Engineer: The target is eIF4E, the cap-binding translation factor, here from the plant bug Lygus hesperus. The binder is a nanobody.

Target sequence: MVKVRDEPILVEWDGKHPLRHSWSLWYFNRQLGSSWDNCLKNIGTFSTIEDFWCYFHHILPPSQMKNGCDLCIFKEGIRPAWEDQANKRGGRWDIALERGSFSAATLDDYWLKLAMDLIGGRFDDLDCIINGAIVNRREKANRISLWTSTSHDYESLSTLGKTLKDFIGLPIGHKIGFRTHEDCSLNASAQRVTIVL

Starting nanobody: QVQLVESGGGLVQAGASLRLSCAASGSTYTSTLEINGWYRQAPGKQRELVAAIYSNFDYTNYADSVKGRFTISRDRAKNMVYLQMNSLKPEDTAVYYCNFYVLYRGGIEDSWGQGTQVTVSS

This is the structural model for those sequences.
């Protein structure tokens, strides 16, 4: 028998705990195909804490992925690609994590907590300019990127970057850079960092 | 708001054991995913994860440098998290911090202790 409180009846303890947004989880593996689209797989979409965890504890953590693979968590309806309409005029905060300086366990800890910060609404009023996050497994340095919907709101972007550094717990002096997706589109061989923190 | 107090640090010789304790007090909340972790920071080094335990699952995560020597555990009745550190090495010398990280219904609690010093002499 479900206990009923004074509120409208939602069988909360029988149900799942809703998130602020629905999110999609993606996996990228360059070895899966000849085109970028063939390399990107949608793992699933979730809108509850329970469903989030069902995906996360069943997939390999970043430190156990092969080099060249990515994990992506984006708001539902946004593809983890700069060409997506929501990303096109935005950019990303990049955190470079050199393997000699950051352990496998630290990489996994940073990624899981960032994912939980995102779905849990920890960024508060900055949530509205966040589209998603990507972790890239690479040979010399792994990368965690926080993708934004805008690339020109300097004050909000700077606050977001400072907040990201704080939440992750990056070492004092570890710099992060903001890059626009438009710059990447116009100059594939060089990506200009527009903000450094 | 959870308040964390670490204890159990000290000066020991290489090969010795220590048990760190983290006492949690303050506001309680219904959590759906809770991570309890021990982190350490040596002078001039970055803070690094040592061990974490996930309260809703039989999952632990250990830094490679401590696997097989350190064990994280939790006593829910006492609101305590422990780090058993065996076969200590000089490179384990650091300030050790406890962290409670909780995702609950649309919110995050990220609480840290003030740290306890562990010094391992050769």
């Amino acid at each position: 028998m479900v206990k009923v409180r004074d509120e409208p009846i939602l069988v909360e303890w029988d149900g799942k705990h809703p998130l602020r947004h629905s999110w999609s989880l993606w996996y990228f593996n360059r070895q899966l195909g000849s085109s970028w689209d063939n390399c990107l797989k949608n793992i699933g979409t979730f809108s509850t804490i329970e469903d989030f965890w069902c995906y996360f504890h069943h997939i390999l953590p970043p430190s156990q992925m092969k080099n060249g693979c990515d994990l992506c968590i984006f708001k539902e309806g946004i593809r983890p690609a700069w060409e997506d309409q929501a990303n096109k005029r935005g950019g990303r905060w990049d955190i470079a994590l050199e393997r000699g300086s950051f352990s496998a366990a630290t990489l996994d800890d940073y990624w899981l907590k960032l994912a939980m910060d995102l779905i849990g609404g920890r960024f508060d009023d900055l949530d509205c300019i966040i589209n998603g996050a990507i972790v890239n497994r690479r040979e010399k340095a792994n990368r965690i990127s926080l993708w934004t919907s805008t690339s020109h709101d300097y004050e909000s972007l700077s606050t977001l970057g400072k907040t990201l550094k704080d939440f992750i717990g990056l070492p004092i002096g570890h710099k992060i850079g903001f890059r626009t997706h438009e710059d990447c589109s116009l100059n594939a061989s060089a990506q200009r960092v527009t903000i450094v923190l | 708001q959870v308040q964390l107090v670490e204890s159990g640090g000290g000066l020991v010789q290489a090969g010795a054991s220590l048990r760190l304790s983290c006492a949690a007090s303050g506001s309680t909340y219904t959590s759906t995913l809770e991570i309890n972790g021990w982190y350490r920071q040596a002078p001039g080094k970055q803070r690094e994860l040592v061990a974490a335990i996930y309260s809703n699952f039989d999952y632990t995560n250990y830094a490679d440098s401590v696997k097989g020597r350190f064990t994280i555990s939790r006593d829910r009745a006492k609101n305590m998290v422990y780090l058993q550190m065996n076969s200590l090495k000089p490179e384990d010398t650091a300030v050790y911090y406890c962290n409670f990280y909780v995702l609950y219904r649309g919110g995050i609690e990220d609480s840290w202790g003030q740290g306890t010093q562990v010094t391992v002499s050769s």

How does it sit on the target?

Analyst: Everything here about structure or binding is computed, not measured in a lab. Both chains are numbered straight along the sequences shown, not by an antibody scheme. In the model, all three CDRs and part of the framework meet a largely helical face of the target. From CDR1, L33 lies against the target's F52, W53 and M116, and I35 against L112 and M116. From CDR2, Y54 covers W53 and L112, and N61 rests on A105. From CDR3, Y101 hydrogen-bonds to D117 and to the backbone of K113, L103 nestles among I49, M116 and I119, and D110 forms a salt bridge with R122. So the surface is greasy in the middle, with charged residues around it.

Engineer: The first candidate combines L33K in CDR1 with Y101R and R105N in CDR3. L33 and Y101 have the contacts you describe, and R105 forms a salt bridge with the target's E12. Is binding tightened or loosened?

Analyst: Loosened, and by a lot, according to the prediction. The model no longer settles on a reliable placement, so there are no new contacts to read. One likely problem is K33, which would put a positive charge among greasy residues, but the three substitutions can't be separated. The baseline stays.

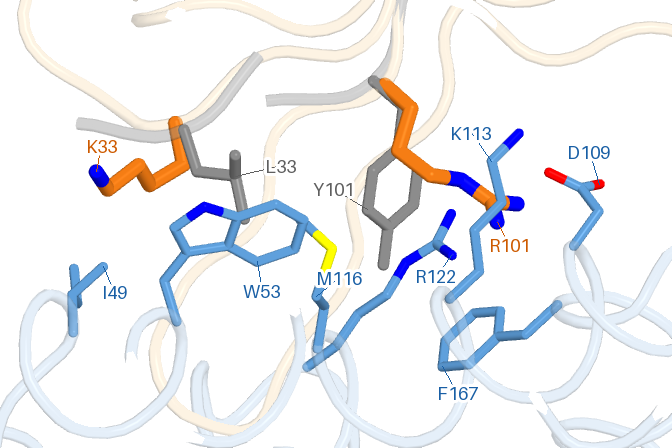
Close-up of L33K and Y101R laid onto the earlier pose, with old side chains gray, new ones orange and target residues, including W53, K113 and M116, blue. These views use one predicted model apiece and draw its polar contacts as dashes; some don't hold up in repeat predictions, and the text doesn't count them.

Engineer: I'm deciding whether to order the candidate with Y29S and E34I in CDR1 and S55G in CDR2. None of the three old residues has a steady contact with the target. Does it bind better or worse than the baseline?

Analyst: Better; predicted binding improves. G55 now grazes W53, S29 and I34 still have no steady contact, and I108 gains G120 while F57 lets go of W53. These small changes don't really explain the gain, and it can't be assigned to any one substitution. All three carry forward into the new baseline.

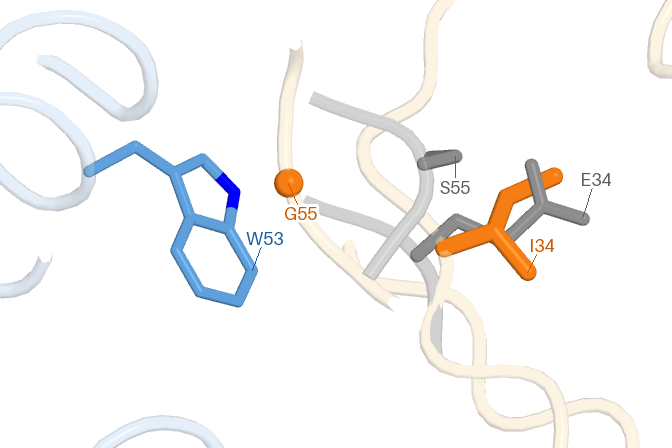
Close-up of E34I and S55G, with the old binder laid onto the new pose and the target's W53 drawn.

Engineer: Next is N61Q in CDR2. N61 now hydrogen-bonds through its side chain to the backbone of A105 and rests against that residue. Does the substitution hurt binding?

Analyst: Yes, the model expects a large loss. Q61 only grazes A105 and D108, and the hydrogen bond is gone. I108 also loses G120. Glutamine has the same amide on a longer arm, so the likely issue is fit rather than polarity. N61 stays.

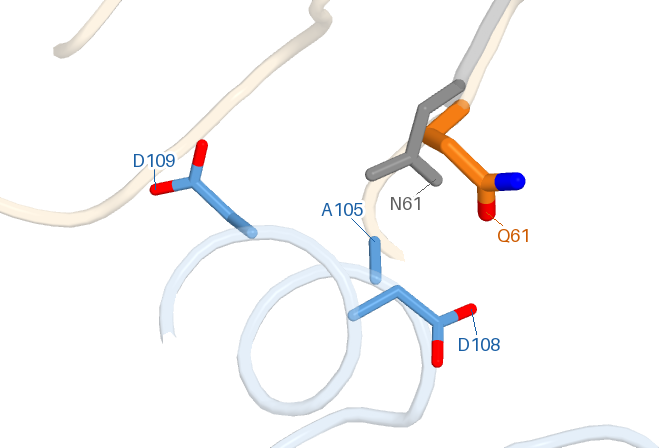
Close-up of N61Q with the target's A105, D108 and D109.

Engineer: This candidate makes four CDR3 substitutions: Y101F, L103Q, R105W and D110N. Y101 and L103 keep their original contacts, R105 now only brushes H17, P18 and I49, and D110 pairs with R122. Tighter or looser?

Analyst: Much looser, by prediction, with no dependable pose. Q103 would set a polar group among I49, M116 and I119, which is a plausible cost, but four simultaneous substitutions hide which one matters. The baseline is unchanged.

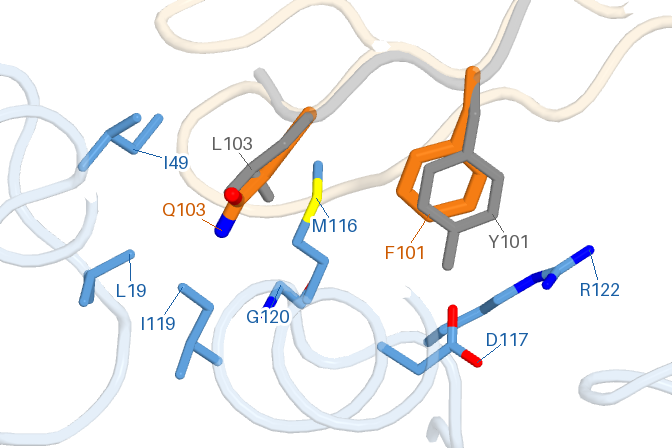
Close-up of Y101F and L103Q laid onto the earlier pose, with target residues including I49, M116 and D117.

Engineer: Should I order L33K with Y54A and G107L? L33 lies on I49 and W53, Y54 covers W53 and L112, and G107 in CDR3 lightly touches G120. Is it better or worse than the baseline?

Analyst: Worse; predicted binding drops sharply, and the placement is again unreliable. Y54A would strip an aromatic ring from beside W53, while L33K brings a charge to the same greasy area. Either could contribute, and the trial doesn't say which. Nothing carries forward.

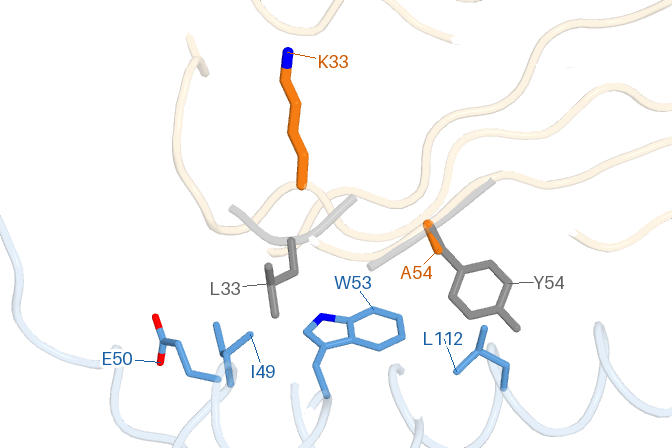
Close-up of L33K and Y54A laid onto the earlier pose, with the target's I49, E50, W53 and L112.

Engineer: Now Y59A in CDR2, with Y101I, L103V and Y104W in CDR3. Y59 rests on H57, Y101 and L103 are as before, and Y104 just reaches I49. Does this set hurt binding?

Analyst: Yes, severely, in the prediction, and no trustworthy pose remains. Y101I removes a hydroxyl that can hydrogen-bond, which may be part of the cost, but the group can't be untangled. The baseline stands.

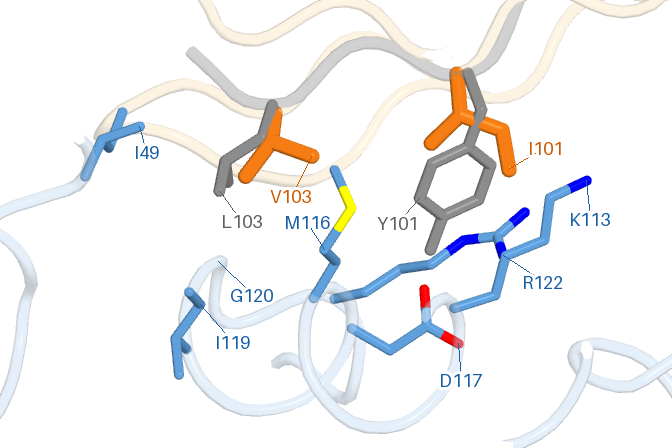
Close-up of Y101I and L103V laid onto the earlier pose, with target residues including I49, K113 and D117.

Engineer: Then take Y101F alone. Y101 hydrogen-bonds to D117 and to the backbone of K113, and also lies against K113 and M116. With only the hydroxyl removed, is binding tightened or loosened?

Analyst: Loosened, and heavily, by the model's estimate. F101 still lies against K113 and M116, but both hydrogen bonds are gone, and I108 loses G120. Because this is a single substitution, it suggests that the ring isn't enough and the hydroxyl matters. Y101 stays.

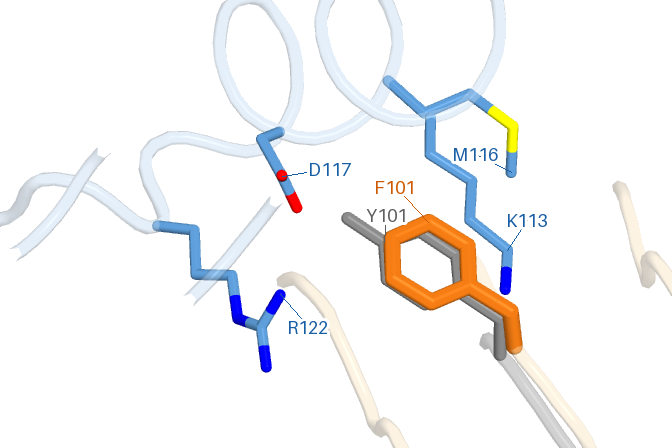
Close-up of Y101F with the target's K113, M116, D117 and R122.

Engineer: I'm considering L103H for an order. L103 sits in CDR3 against I49, M116 and I119. Does the candidate bind better or worse than the baseline?

Analyst: Worse; the predicted drop is large, and the model can't place the binder with confidence. Histidine is more polar than leucine, which probably suits this greasy patch poorly. The baseline keeps L103.

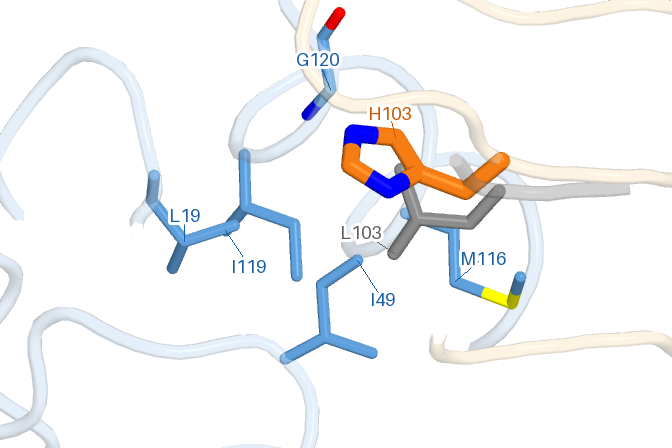
Close-up of L103H laid onto the earlier pose, with target residues including I49, M116 and I119.

Engineer: Back to position 101 with Y101I alone, against the same D117, K113 and M116 contacts. Does it hurt binding?

Analyst: Yes, the prediction is far worse, with no reliable pose. Isoleucine is greasy but has neither the ring nor the hydroxyl, so it can't replace the tyrosine's hydrogen bonds. Y101 remains in the baseline.

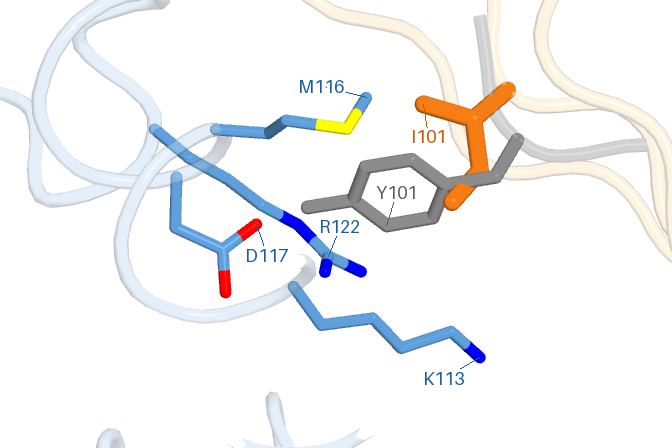
Close-up of Y101I with the target's K113, M116, D117 and R122.

Engineer: The next candidate has S31T in CDR1, Y54F in CDR2, and Y101F and Y104Q in CDR3. S31 touches H17, Y54 covers W53 and L112, Y101 is unchanged, and Y104 skims I49. Tighter or looser?

Analyst: Looser by a wide margin, as modelled, and the pose is lost. Y101F was costly alone, so it may well account for much of this. The other three remain unjudged, and none is kept.

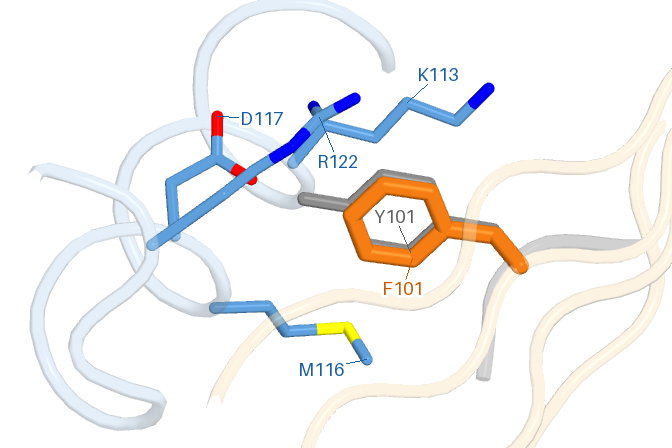
Close-up of Y101F laid onto the earlier pose, with the target's K113, M116, D117 and R122.

Engineer: Would G55T be worth ordering? G55 in CDR2 only grazes W53. Is it better or worse than the baseline?

Analyst: Worse; predicted binding falls a long way. T55 has no steady contact, and the whole pose shifts: Y59 leaves H57, and N61 loses both its hydrogen bond and its contact with A105. Threonine is bulkier than glycine, so the loop may no longer fit as closely. G55 stays.

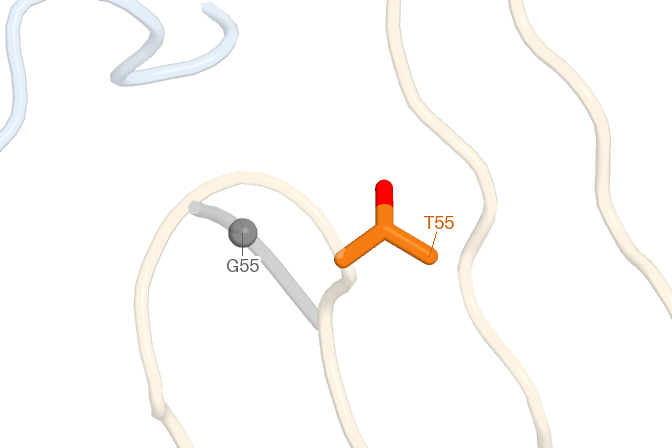
Close-up of G55T, with the old binder laid onto the new pose and no target residue near enough to be drawn.

Engineer: Now Y59D in CDR2, with R105K, I108Q and D110N in CDR3. Y59 rests on H57, R105 brushes H17, P18 and I49, I108 lies against M116, G120 and R122, and D110 pairs with R122. Does this hurt binding?

Analyst: Yes, very much so in the prediction, with no confident placement. D110N gives up the negative charge that pairs with R122, a possible factor, though the other three substitutions cloud the picture. The baseline is unchanged.

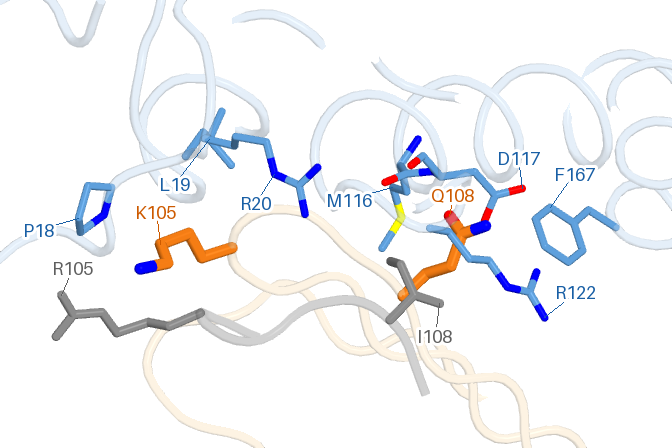
Close-up of R105K and I108Q laid onto the earlier pose, with target residues including P18, M116 and R122.

Engineer: Next come I35V in CDR1, G55L and N61Y in CDR2, and Y104V in CDR3. I35 lies on L112 and M116, G55 grazes W53, N61 holds A105, and Y104 skims I49. Is binding tightened or loosened?

Analyst: Loosened, and greatly, by the computed result; the pose isn't dependable. Both G55 and N61 lost badly when replaced singly, and here each gives way to something much larger. That fits a problem of size, but I35V and Y104V can't be cleared or blamed. None is adopted.

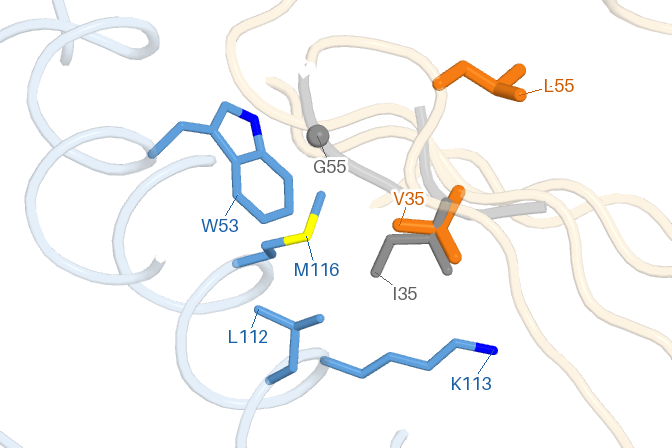
Close-up of I35V and G55L laid onto the earlier pose, with the target's W53, L112, K113 and M116.

Engineer: I may order G107Y. G107 is in CDR3 and lightly touches G120. Does the candidate bind better or worse than the baseline?

Analyst: Worse; the model predicts a steep drop. Y107 touches G120 no more firmly than glycine did. Y59 picks up the target's R5, but L103 loses M116. The larger side chain may be disturbing its neighbors. G107 stays.

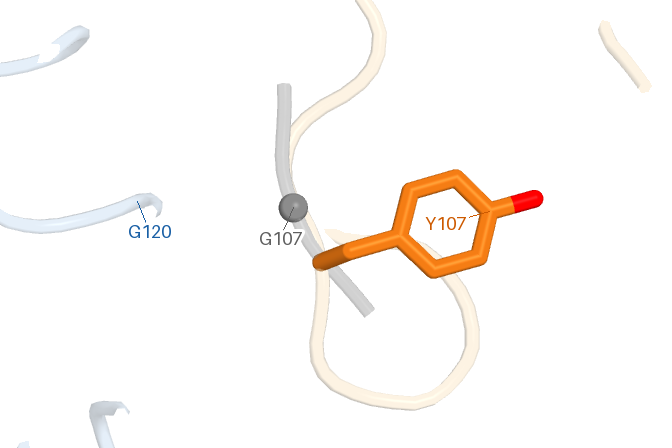
Close-up of G107Y with the target's G120.

Engineer: What about Y59R in CDR2, where Y59 rests on H57? Does it hurt binding?

Analyst: No, it helps, according to the prediction. R59 hydrogen-bonds through its side chain to the backbone of H57, and neighboring F57 now lies against H57 too. Arginine's long, polar side chain probably makes that bond possible. Y59R joins the baseline.

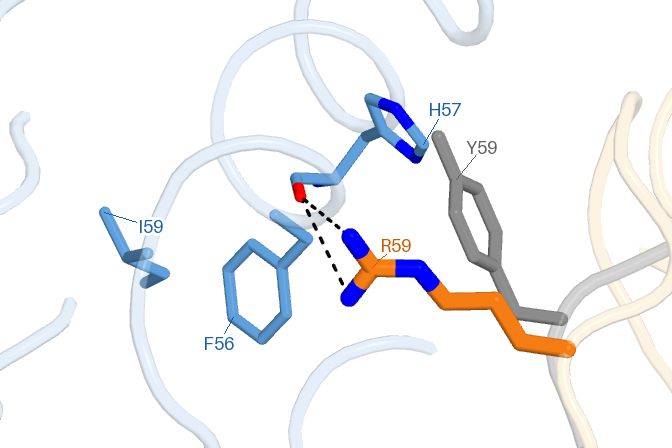
Close-up of Y59R with the target's F56, H57 and I59.

Engineer: With Y59R in place, consider N56L alone. N56 is in CDR2 and lightly touches W53. Tighter or looser?

Analyst: Looser, by the look of the prediction, though less drastically than many others. L56 gains a hydrogen bond from its own backbone to H57, so the contacts don't explain the loss. N56 stays in the baseline.

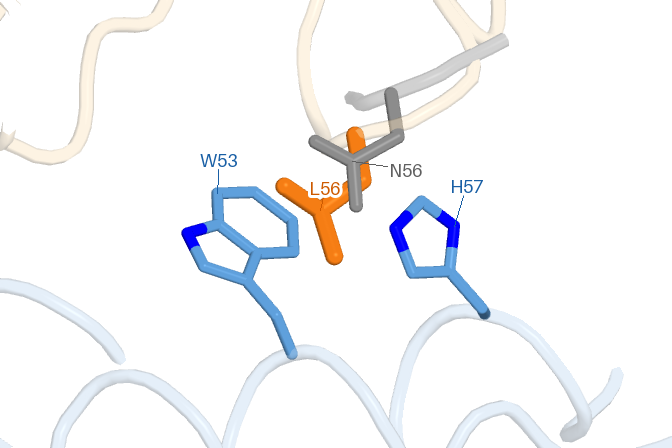
Close-up of N56L with the target's W53 and H57.

Engineer: Should I order I35Y, N56L, I108L and D110Q together? I35 lies on L112, K113 and M116, N56 grazes W53, I108 touches M116, D117, G120 and R122, and D110 pairs with R122. Better or worse than the baseline?

Analyst: Better; predicted binding improves, and the pose shifts. Y35 keeps its predecessor's contacts and adds a hydrogen bond to D109. L56 now lies on E50 and W53. L108 keeps M116 and G120 and forms a backbone-to-backbone hydrogen bond with G120, while Q110 swaps the salt bridge for a hydrogen bond to K113. There are losses too: Y101 gives up the K113 backbone but gains contact with D117 and R122, and L103 trades M116 for H17. The tyrosine's added hydroxyl is a plausible contributor, but the credit belongs to the set. All four carry forward.

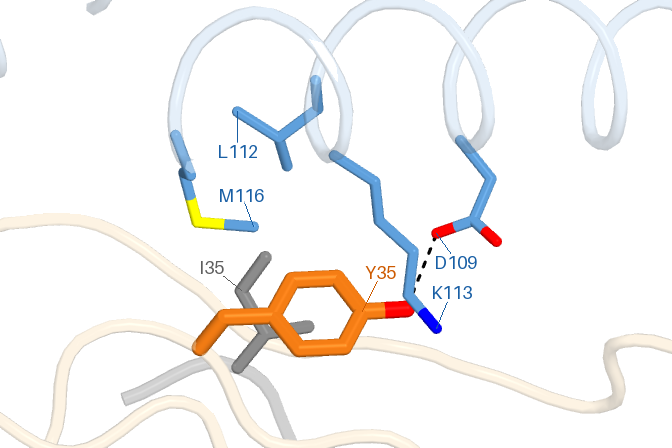
Close-up of I35Y with the target's D109, L112, K113 and M116.

Engineer: Which design is the overall best, and what does it contain?

Analyst: This one, predicted to bind far better than the start. It carries Y29S, E34I, I35Y, S55G, N56L, Y59R, I108L and D110Q.

Best design: QVQLVESGGGLVQAGASLRLSCAASGSTSTSTLIYNGWYRQAPGKQRELVAAIYGLFDRTNYADSVKGRFTISRDRAKNMVYLQMNSLKPEDTAVYYCNFYVLYRGGLEQSWGQGTQVTVSS

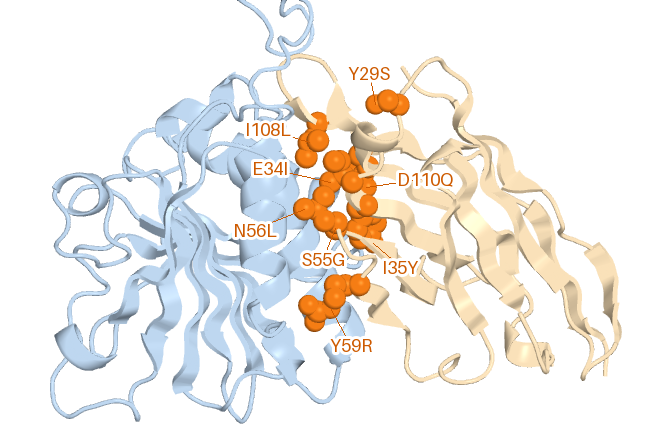
The whole complex, with the target pale blue, the binder pale orange and the side chains that differ from the start shown as orange spheres.

Engineer: So what does this target want from a binder?

Analyst: The predictions favor a tyrosine at 101 most clearly: phenylalanine and isoleucine each failed alone, so the position seems to need both a ring and a hydroxyl, near K113 and D117. They favor asparagine at 61, sized to hold the A105 backbone, and arginine at 59, reaching the H57 backbone. Position 103 favors leucine over histidine.

They also favor keeping 55 and 107 as glycine, since added bulk was costly at both. Around W53 and L112, greasy or aromatic side chains such as Y54 look suitable. A lysine at 33 appeared only in failing groups, so avoiding a charge there is sensible but unproven.

Some lessons stay tentative. Tyrosine at 35, leucine at 108 and glutamine at 110 succeeded only together, and leucine at 56 hurt alone yet sat within that winning set. The predictions therefore favor testing such substitutions in context, not assuming that each helps by itself.